The target is the transcriptional repressor LexA from Eubacteriales.

Target sequence: MSSIGNKIVFSRNLRALMEARGKDRKQVCKDLGFKYTTFTDWYNGNKYPRIDKIEMLADYFGVLKSDLIEDKTELPSNAILYNSSHKAPIIGSIPAGYPVLAFEDIEGYADIPYSDEENCFFLRVNGESMKNAGIHTGDLVLIRRQKCADDGQVVAARVNGDEATLKRYKRQGNSVLLLPENPDFEPRIVPVSDFENGDAEIIGIALEVRHTL

Starting nanobody, numbered sequentially along the chain: DVQLVESGGGLVQAGGSLRVSCAASGRTRSIVLMGWFRQAPGKEREFVAAIRLYNNKTYYADSVKGRFTISRDSAKNTVYLQMNSLKPEDTAVYYCAASNLLFVDDPSDEDEYNYWGQGTQVTVSS

Co-folded model of the target and the binder:
């Protein structure tokens, strides 16, 4: 059943947008030339505005008309409301770049349970060097930005301008061991000085692996 | 490569409204942040607003908070800046900018953006 034309849905969406933008009814009415009593009827869900007013409001808030008109809150009675709107980009590789790291192509986005989404990304795994950690080709690994790691953490790291790879981290004296979780692959031994001068870098730590079935 | 084209600039009376648009083309799937900067004659370019594309988080300069709204249309690869309650000091060339950086620490810092448009003139008369 369509929610188009539902004054309660419109009121709910309007209130949500006003709260998100820090606008009160007085300011919106002043900015758009609406009568306060008319706008208050829309705000309280007593009336439904004509389409030209909906378009004015959509333009004002910088949203689509559907963001005002459609009910985004209908859920089955047995659903658990997932309140996280946080997302992180999915990428296939982290190309090397001395001054900064940049995306070349974002495959899509996936939800994350963390509020600092600007420090997170998913790496799509290509290869089996971490298979004994349960990480396989095609998996998504959530990486959180971090310049340091503790022993035993899985990290995204780059060395000598190469593409970043996933490895188990271990500090050993003046060296960092970047250890695969697959006996068919060799460890990489990296002097600590390479991290200090920028020839090697911890990009972040792996927080979780997601498998598609 | 990414190209950015601004449109919608013009002359408007103080207290009026204007919407400028920025259309992105090319390798737009690498872009995570888009924003607007402006430069008045004889002044340094300054941050106006930005939007992070995957979560729609927005950022505003203090001088425009409550008056300007940045938004996007993902279907058209277009970012809008709705400018309300315009003042003569808003007169400037408005530049669209975009970033493909993996991490952006300060969306107000122009060094975080690596693609730029040609700009569109906005003139607010008193």
């Amino acid at each position: 059943m369509s929610s188009i034309g539902n004054k309660i849905v419109f009121s709910r969406n309007l209130r949500a947008l006003m709260e998100a933008r820090g606008k009160d009814r007085k300011q919106v009415c002043k900015d758009l030339g609406f009568k306060y009593t008319t706008f208050t009827d829309w705000y309280n869900g007593n009336k439904y505005p004509r389409i030209d007013k909906i378009e004015m409001l959509a333009d004002y808030f910088g949203v689509l008309k559907s963001d005002l008109i459609e009910d985004k809150t209908e859920l089955p009675s047995n659903a658990i409301l997932y309140n996280s709107s946080h997302k992180a980009p999915i990428i296939g590789s982290i190309p090397a770049g001395y001054p900064v790291l940049a995306f070349e192509d974002i495959e899509g986005y996936a939800d994350i349970p963390y509020s600092d989404e600007e420090n997170c990304f998913f790496l799509r795994v290509n290869g089996e060097s971490m298979k004994n950690a349960g990480i396989h080709t095609g998996d998504l690994v959530l990486i959180r930005r971090q310049k340091c790691a503790d022993d035993g953490q899985v990290v995204a790291a780059r060395v000598n301008g190469d593409e970043a790879t996933l490895k188990r981290y271990k500090r050993q004296g003046n060296s960092v061991l970047l250890l695969p979780e697959n006996p068919d692959f060799e460890p990489r031994i990296v002097p600590v000085s390479d991290f200090e001068n920028g020839d090697a870098e911890i990009i972040g730590i792996a927080l979780e692996v997601r498998h598609t079935l | 490569d990414v190209q950015l084209v601004e449109s919608g600039g013009g002359l408007v009376q103080a207290g009026g409204s204007l919407r400028v648009s920025c259309a992105a083309s090319g390798r737009t799937r690498s872009i995570v942040l888009m924003g607007w900067f402006r430069q008045a004659p004889g002044k340094e370019r300054e941050f106006v607003a930005a939007i992070r594309l995957y979560n729609n988080k927005t950022y505003y300069a203090d001088s425009v908070k409550g008056r300007f709204t940045i938004s996007r249309d993902s279907a058209k690869n277009t970012v809008y800046l709705q400018m309300n309650s315009l003042k003569p000091e808003d007169t400037a060339v408005y530049y669209c900018a975009a970033s493909n950086l993996l991490f952006v620490d300060d969306p107000s810092d122009e060094d975080e953006y690596n693609y730029w448009g040609q700009g569109t003139q906005v003139t607010v008369s008193s």

All structures and binding outcomes here are computed, not measured.

## Candidate 1

Swapping Y54→F in CDR2 together with F103→L and D105→G in CDR3 sharply decreases predicted affinity. In the starting design, binder Y54 hydrogen-bonds to the backbone of target E117, binder F103 sits against target L101, N119, F121, R145 and I203, and binder D105 forms a salt bridge with target R145. The swaps remove a hydroxyl, a ring and a charge at once. No reliable pose emerges, and the blame cannot be divided among them.

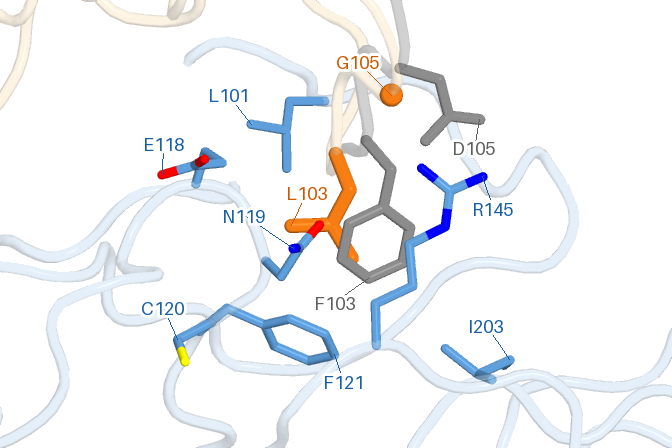
Binder F103→L and D105→G near target L101, F121, R145 and I203, with old side chains gray, new ones orange and target residues blue. Dashes in these pictures mark polar contacts in a single prediction; a bond that most other predictions lack is treated as absent in the text.

## Candidate 2

On its own, F103→Q in CDR3 comes out far behind the starting design in the prediction. The nanobody no longer settles into a convincing pose. Glutamine is polar and flexible, so it is probably a poor substitute for a flat ring against the hydrophobic side chains of target L101, F121 and I203.

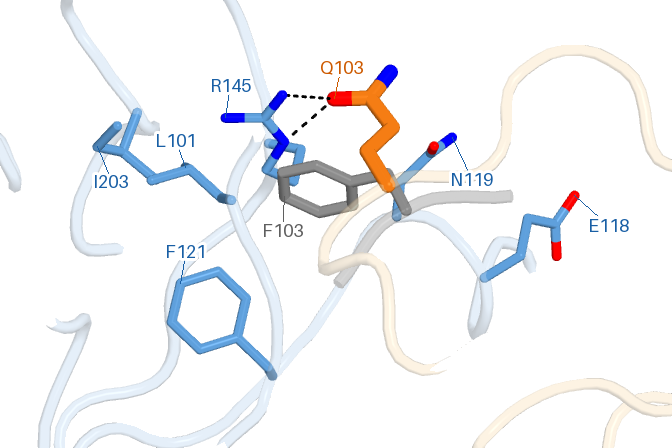
Binder F103→Q among target L101, N119, F121, R145 and I203.

## Candidate 3

With R29→V and S30→T in CDR1 and R52→S in CDR2, the modelled interface deteriorates badly. Originally, binder R29 pairs with target D105 and hydrogen-bonds to the target I106 backbone, while binder S30 and R52 lean on target E104 and E118, respectively. The variant cannot be placed with confidence. Removing arginines that face acidic residues is a plausible cause, though no swap is isolated.

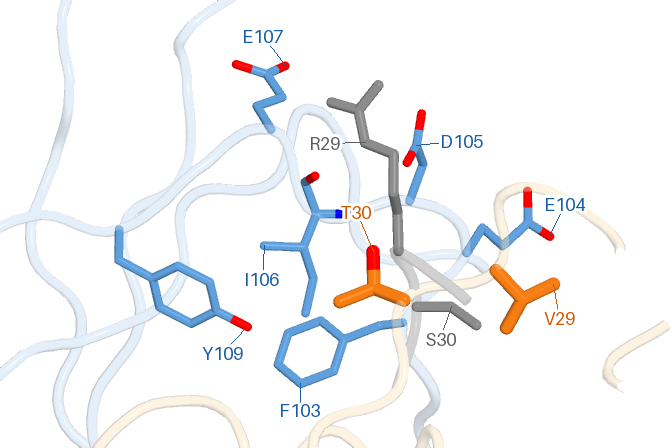
Binder R29→V and S30→T, laid onto the earlier design's pose, near target E104, D105 and I106.

## Candidate 4

The CDR3 swap L102→M increases predicted affinity. Methionine keeps leucine's backbone hydrogen bond with target L101 and its packing against target L101, F103 and F121, and also reaches target A102. A longer, unbranched side chain may follow this hydrophobic surface more closely. This becomes the best design so far, and M102 is carried forward.

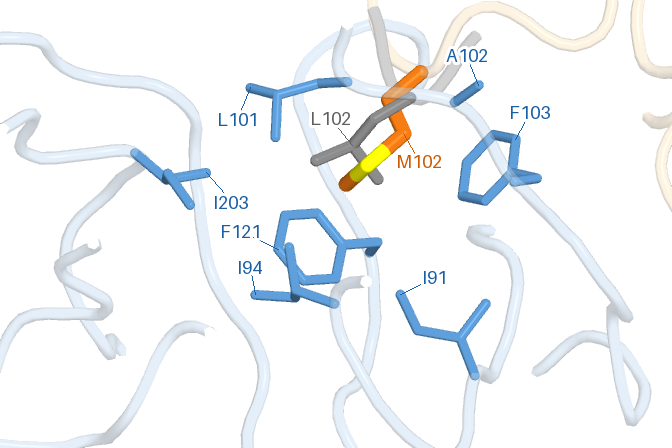
Binder L102→M beside target I94, L101, A102, F103 and F121.

## Candidate 5

Combining I31→S in CDR1, Y54→F in CDR2 and D105→W in CDR3 leaves this candidate far behind the M102 design in the prediction. Beforehand, binder I31 only grazes target Y109, but binder Y54 bonds to the target E117 backbone and binder D105 pairs with target R145. Afterwards there is no trustworthy pose. Candidate 1 also removes that hydroxyl and that charge, which makes both suspects without proving either responsible.

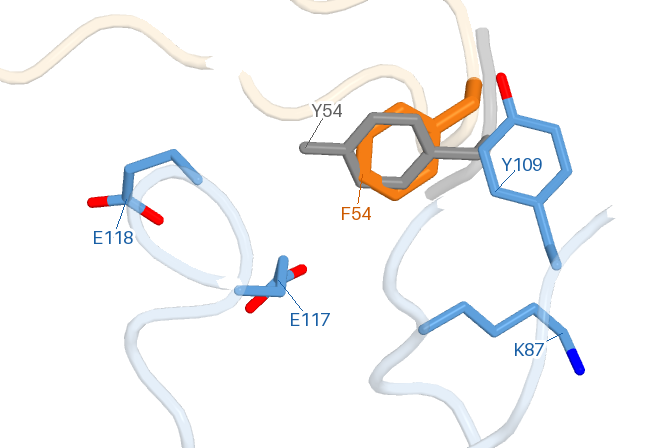
Binder Y54→F near target K87, Y109, E117 and E118.

## Candidate 6

L101→F in CDR3 leaves predicted affinity about the same, so the leucine stays. It lightly brushes target residues V100 through F103, whereas phenylalanine rests against target V100. That firmer local contact apparently adds little.

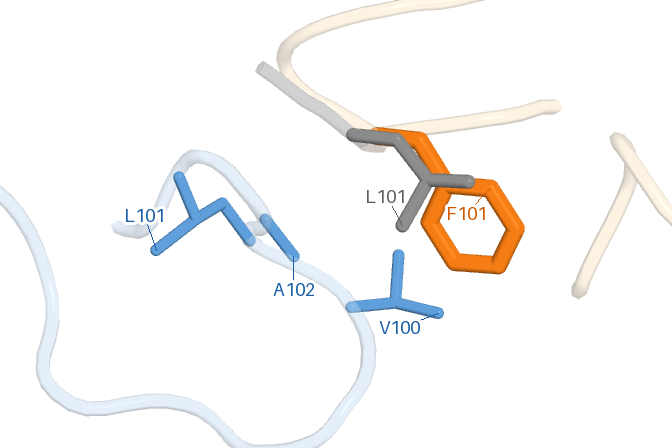
Binder L101→F beside target V100, L101 and A102.

## Candidate 7

When R27→Q in CDR1 is paired with Y54→L in CDR2, the modelled interface improves. Binder position 27 gives up its hydrogen bond to the target E104 backbone. Binder L54 likewise loses tyrosine's bond to the target E117 backbone, but lies against target K87 as well as Y109 and E117. The nanobody shifts, and its R52 gains a salt bridge with target E118, which may help outweigh the lost bonds. Both swaps enter the best design so far, with their separate contributions unknown.

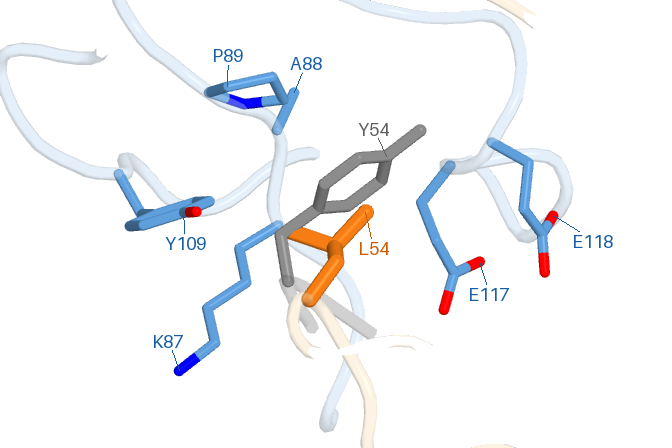
Binder Y54→L near target K87, Y109, E117 and E118.

## Candidate 8

N100→L in CDR3 brings a steep decrease in predicted affinity. Binder N100 hydrogen-bonds to the backbone of target F103 through both its main chain and its side chain, and leucine can keep only the main-chain bond. The pose also moves: binder R29 loses its salt bridge with target D105, while binder S30 gains a bond to the target E104 backbone. The asparagine amide seems to help hold the loop in register.

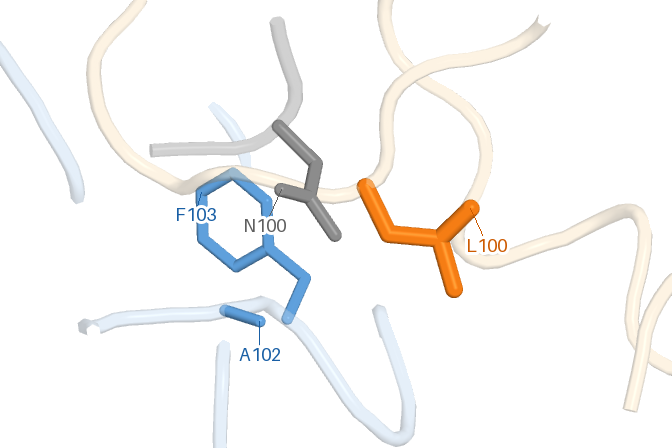
Binder N100→L beside target A102 and F103.

## Candidate 9

A polar swap at the same position, N100→H, also comes out far behind in the prediction. Histidine keeps the main-chain bond with target F103 and adds packing against target A102, but the side-chain bond disappears and the pose shifts. Together with the leucine result, this suggests that the site needs asparagine's particular reach and geometry, beyond polarity alone.

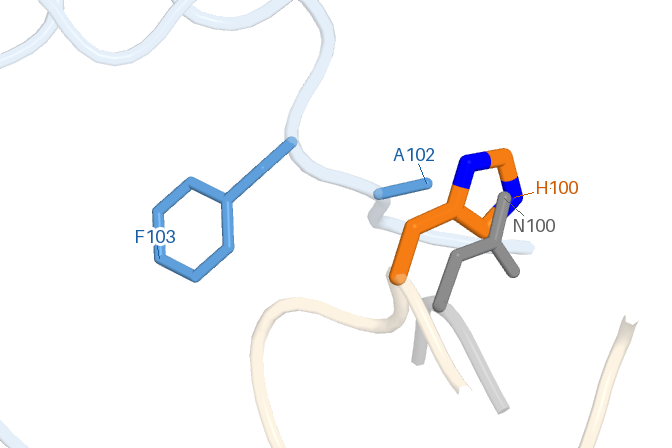
Binder N100→H beside target A102 and F103.

## Candidate 10

Q27→R in CDR1, with L53→W and L54→Q in CDR2, increases predicted affinity. The restored binder R27 only skims target E104, and binder W53 just reaches target Y109, where neither predecessor has a steady contact. Binder Q54 retains the packing against target K87, Y109 and E117 and adds hydrogen bonds to the K87 and E117 backbones.

Glutamine's ability to pack with its stem and bond with its tip is an appealing explanation, but the swaps are not tested separately. The pose also shifts, and binder S30 loses contact with target F103. All three swaps carry forward in the new best design so far.

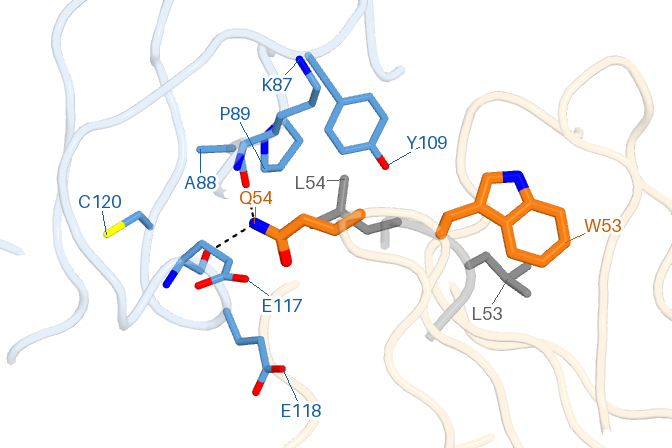
Binder L53→W and L54→Q near target K87, P89, Y109 and E117.

## Candidate 11

Enlarging the CDR3 ring with F103→W makes no appreciable difference to predicted affinity. Tryptophan stays against target N119, F121 and R145 but loses target L101 and I203, and the salt bridge from binder K57 to target E118 drops out. This site evidently tolerates a larger aromatic far better than glutamine. With nothing gained, phenylalanine remains.

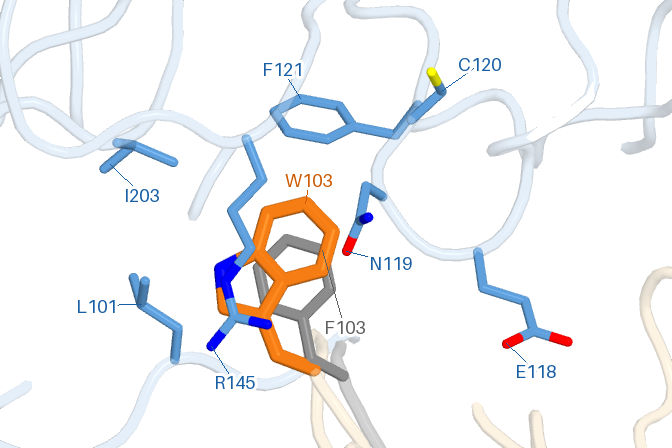
Binder F103→W among target L101, N119, F121, R145 and I203.

## Candidate 12

With N56→F in CDR2 and F103→Y in CDR3, the modelled interface deteriorates severely. Binder N56 has no steady target contact, and its replacement merely grazes target G62. Binder Y103 keeps target L101, N119 and R145 but loses F121 and I203. The added hydroxyl may suit that hydrophobic surface poorly, although the swap at binder position 56 could equally be responsible.

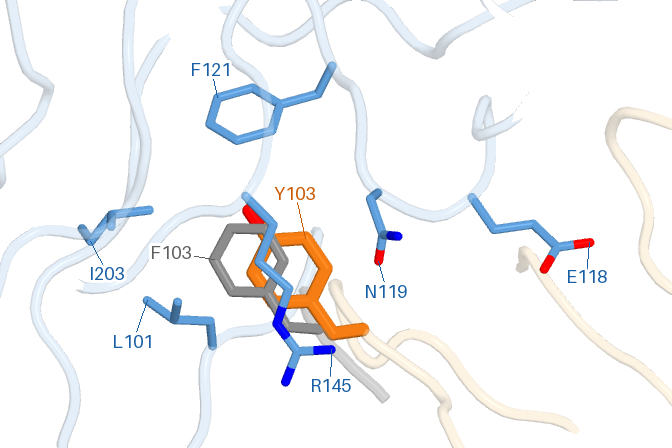
Binder F103→Y near target L101, N119, F121, R145 and I203.

## Candidate 13

The single CDR2 swap N56→I greatly decreases predicted affinity. Isoleucine gains contact with target G62, and binder S30 and N55 pick up packing against target F103 and E117, respectively. However, binder R29 loses its main-chain bond with target I106, binder R52 its salt bridge with target E118, and binder Q54 its bond to the target K87 backbone. Asparagine may support a loop shape that a branched hydrophobic residue disturbs, so a position without steady contacts can still matter.

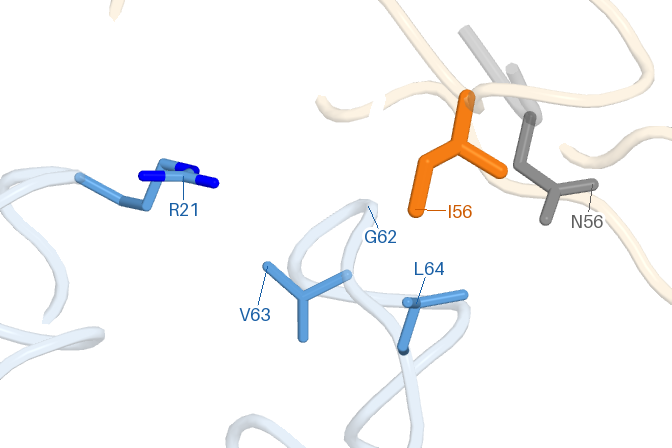
Binder N56→I near target R21, G62, V63 and L64.

## Candidate 14

Tried again on the current best design, L101→F in CDR3 comes out roughly level in the prediction and is not kept. Phenylalanine once more trades leucine's glancing contacts for packing against target V100. This time the salt bridge between binder K57 and target E118 is also lost, so the changes may be minor or may cancel.

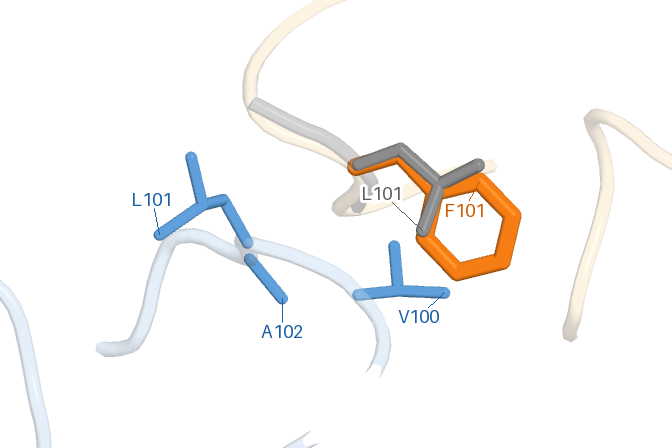
Binder L101→F alongside target V100, L101 and A102.

## Candidate 15

After the CDR1 swap R29→I, predicted affinity decreases. Arginine's salt bridge with target D105 and its hydrogen bonds to the target I106 backbone give way to faint contact with those residues. New packing by binder S30 on target F103 and binder N55 on target E117 does not make up the difference. This acidic stretch appears to favor a long, positively charged hydrogen-bond donor.

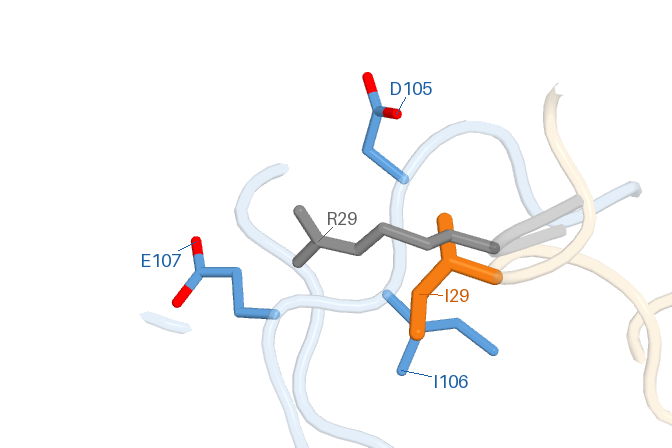
Binder R29→I beside target D105, I106 and E107.

## Candidate 16

V32→P in CDR1 plus F103→Y in CDR3 falls far behind in the prediction. Binder V32 normally rests against target F103, but the variant has no dependable pose to inspect. Proline could distort CDR1 by restricting its backbone, and tyrosine could loosen the CDR3 packing. Both tyrosine candidates fare badly, yet each carries another swap, so tyrosine's own effect remains uncertain.

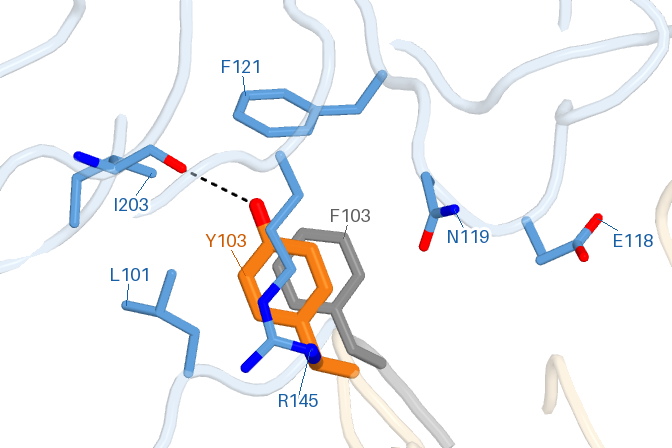
Binder F103→Y with target L101, N119, F121, R145 and I203.

## Candidate 17

Introducing a charge into CDR3 with L101→R leaves predicted affinity essentially unchanged, and leucine is retained. Like phenylalanine, arginine lies against target V100 while binder K57 loses its salt bridge with target E118. Similar results from such different side chains suggest a permissive position at the rim of the interface.

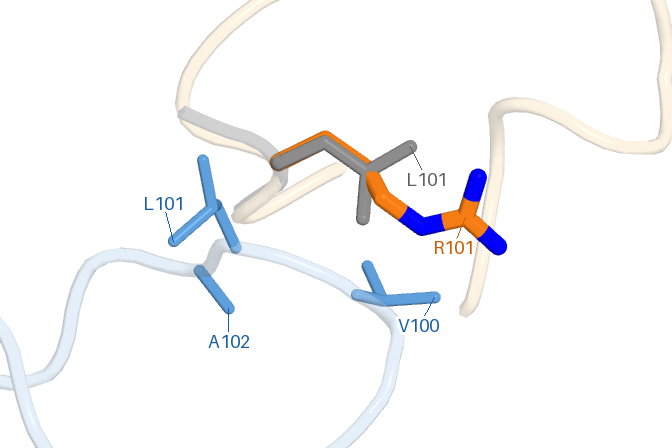
Binder L101→R beside target V100, L101 and A102.

## Candidate 18

When R52→K and Q54→Y in CDR2 accompany L101→R in CDR3, the modelled interface deteriorates. Binder K52 keeps the salt bridge with target E118 but lacks arginine's packing there. Binder Y54 contacts target Y109 without glutamine's bonds and packing at target K87 and E117, and binder N55 and K57 both lose their links to target E118. Binder R101 again meets target V100. Since that swap is neutral alone, the CDR2 changes are the likelier cause, and none of the three is kept.

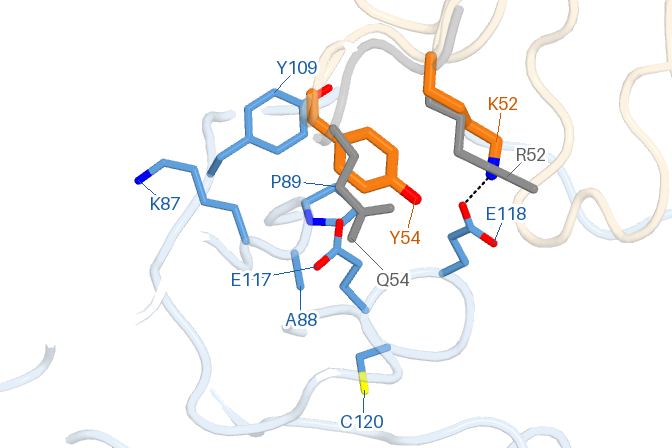
Binder R52→K and Q54→Y near target K87, Y109, E117 and E118.

## What the predictions favor

The best design overall is candidate 10, which has a confidently modelled interface and comes out far ahead of the start in the prediction. Its net swaps are L53→W, Y54→Q and L102→M, with binder position 27 back at arginine.

Final nanobody: DVQLVESGGGLVQAGGSLRVSCAASGRTRSIVLMGWFRQAPGKEREFVAAIRWQNNKTYYADSVKGRFTISRDSAKNTVYLQMNSLKPEDTAVYYCAASNLMFVDDPSDEDEYNYWGQGTQVTVSS

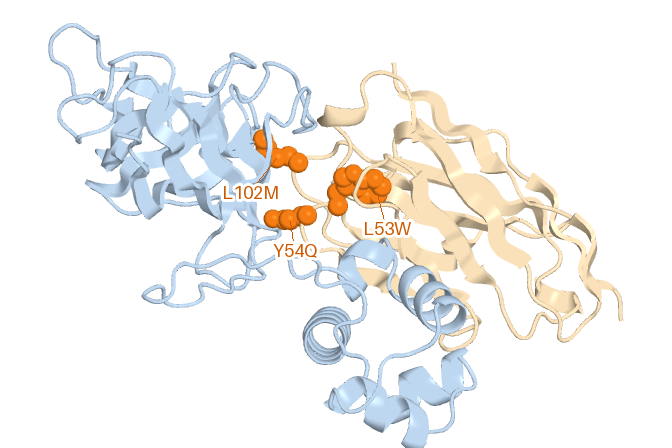
The whole final complex, with the target pale blue, the binder pale orange and side chains that differ from the start as orange spheres.

In CDR3, the predictions favor hydrophobic packing held in place by backbone hydrogen bonds. That means asparagine at binder position 100 to bond to the target F103 backbone, and methionine at 102 to cover target I94, L101, F103 and F121. Binder position 103 does best with phenylalanine or tryptophan. Binder D105 pairs with target R145 nearby, though its contribution is never isolated.

The other loops favor positive charges and hydrogen-bond donors facing the target's acidic stretches. Binder R29 engages target D105 and I106, while binder R52, N55 and K57 gather around target E118. At binder position 54, the best design uses glutamine, which both packs and reaches the backbones of target K87 and E117.

Binder position 101 accepts leucine, phenylalanine or arginine about equally. The clearest binder swaps to avoid are F103→Q, N100→L or H, N56→I and R29→I, with F103→Y suspect only from combinations. Across these models, extra packing is a poor trade when it costs the polar contacts made by binder R29 or N100.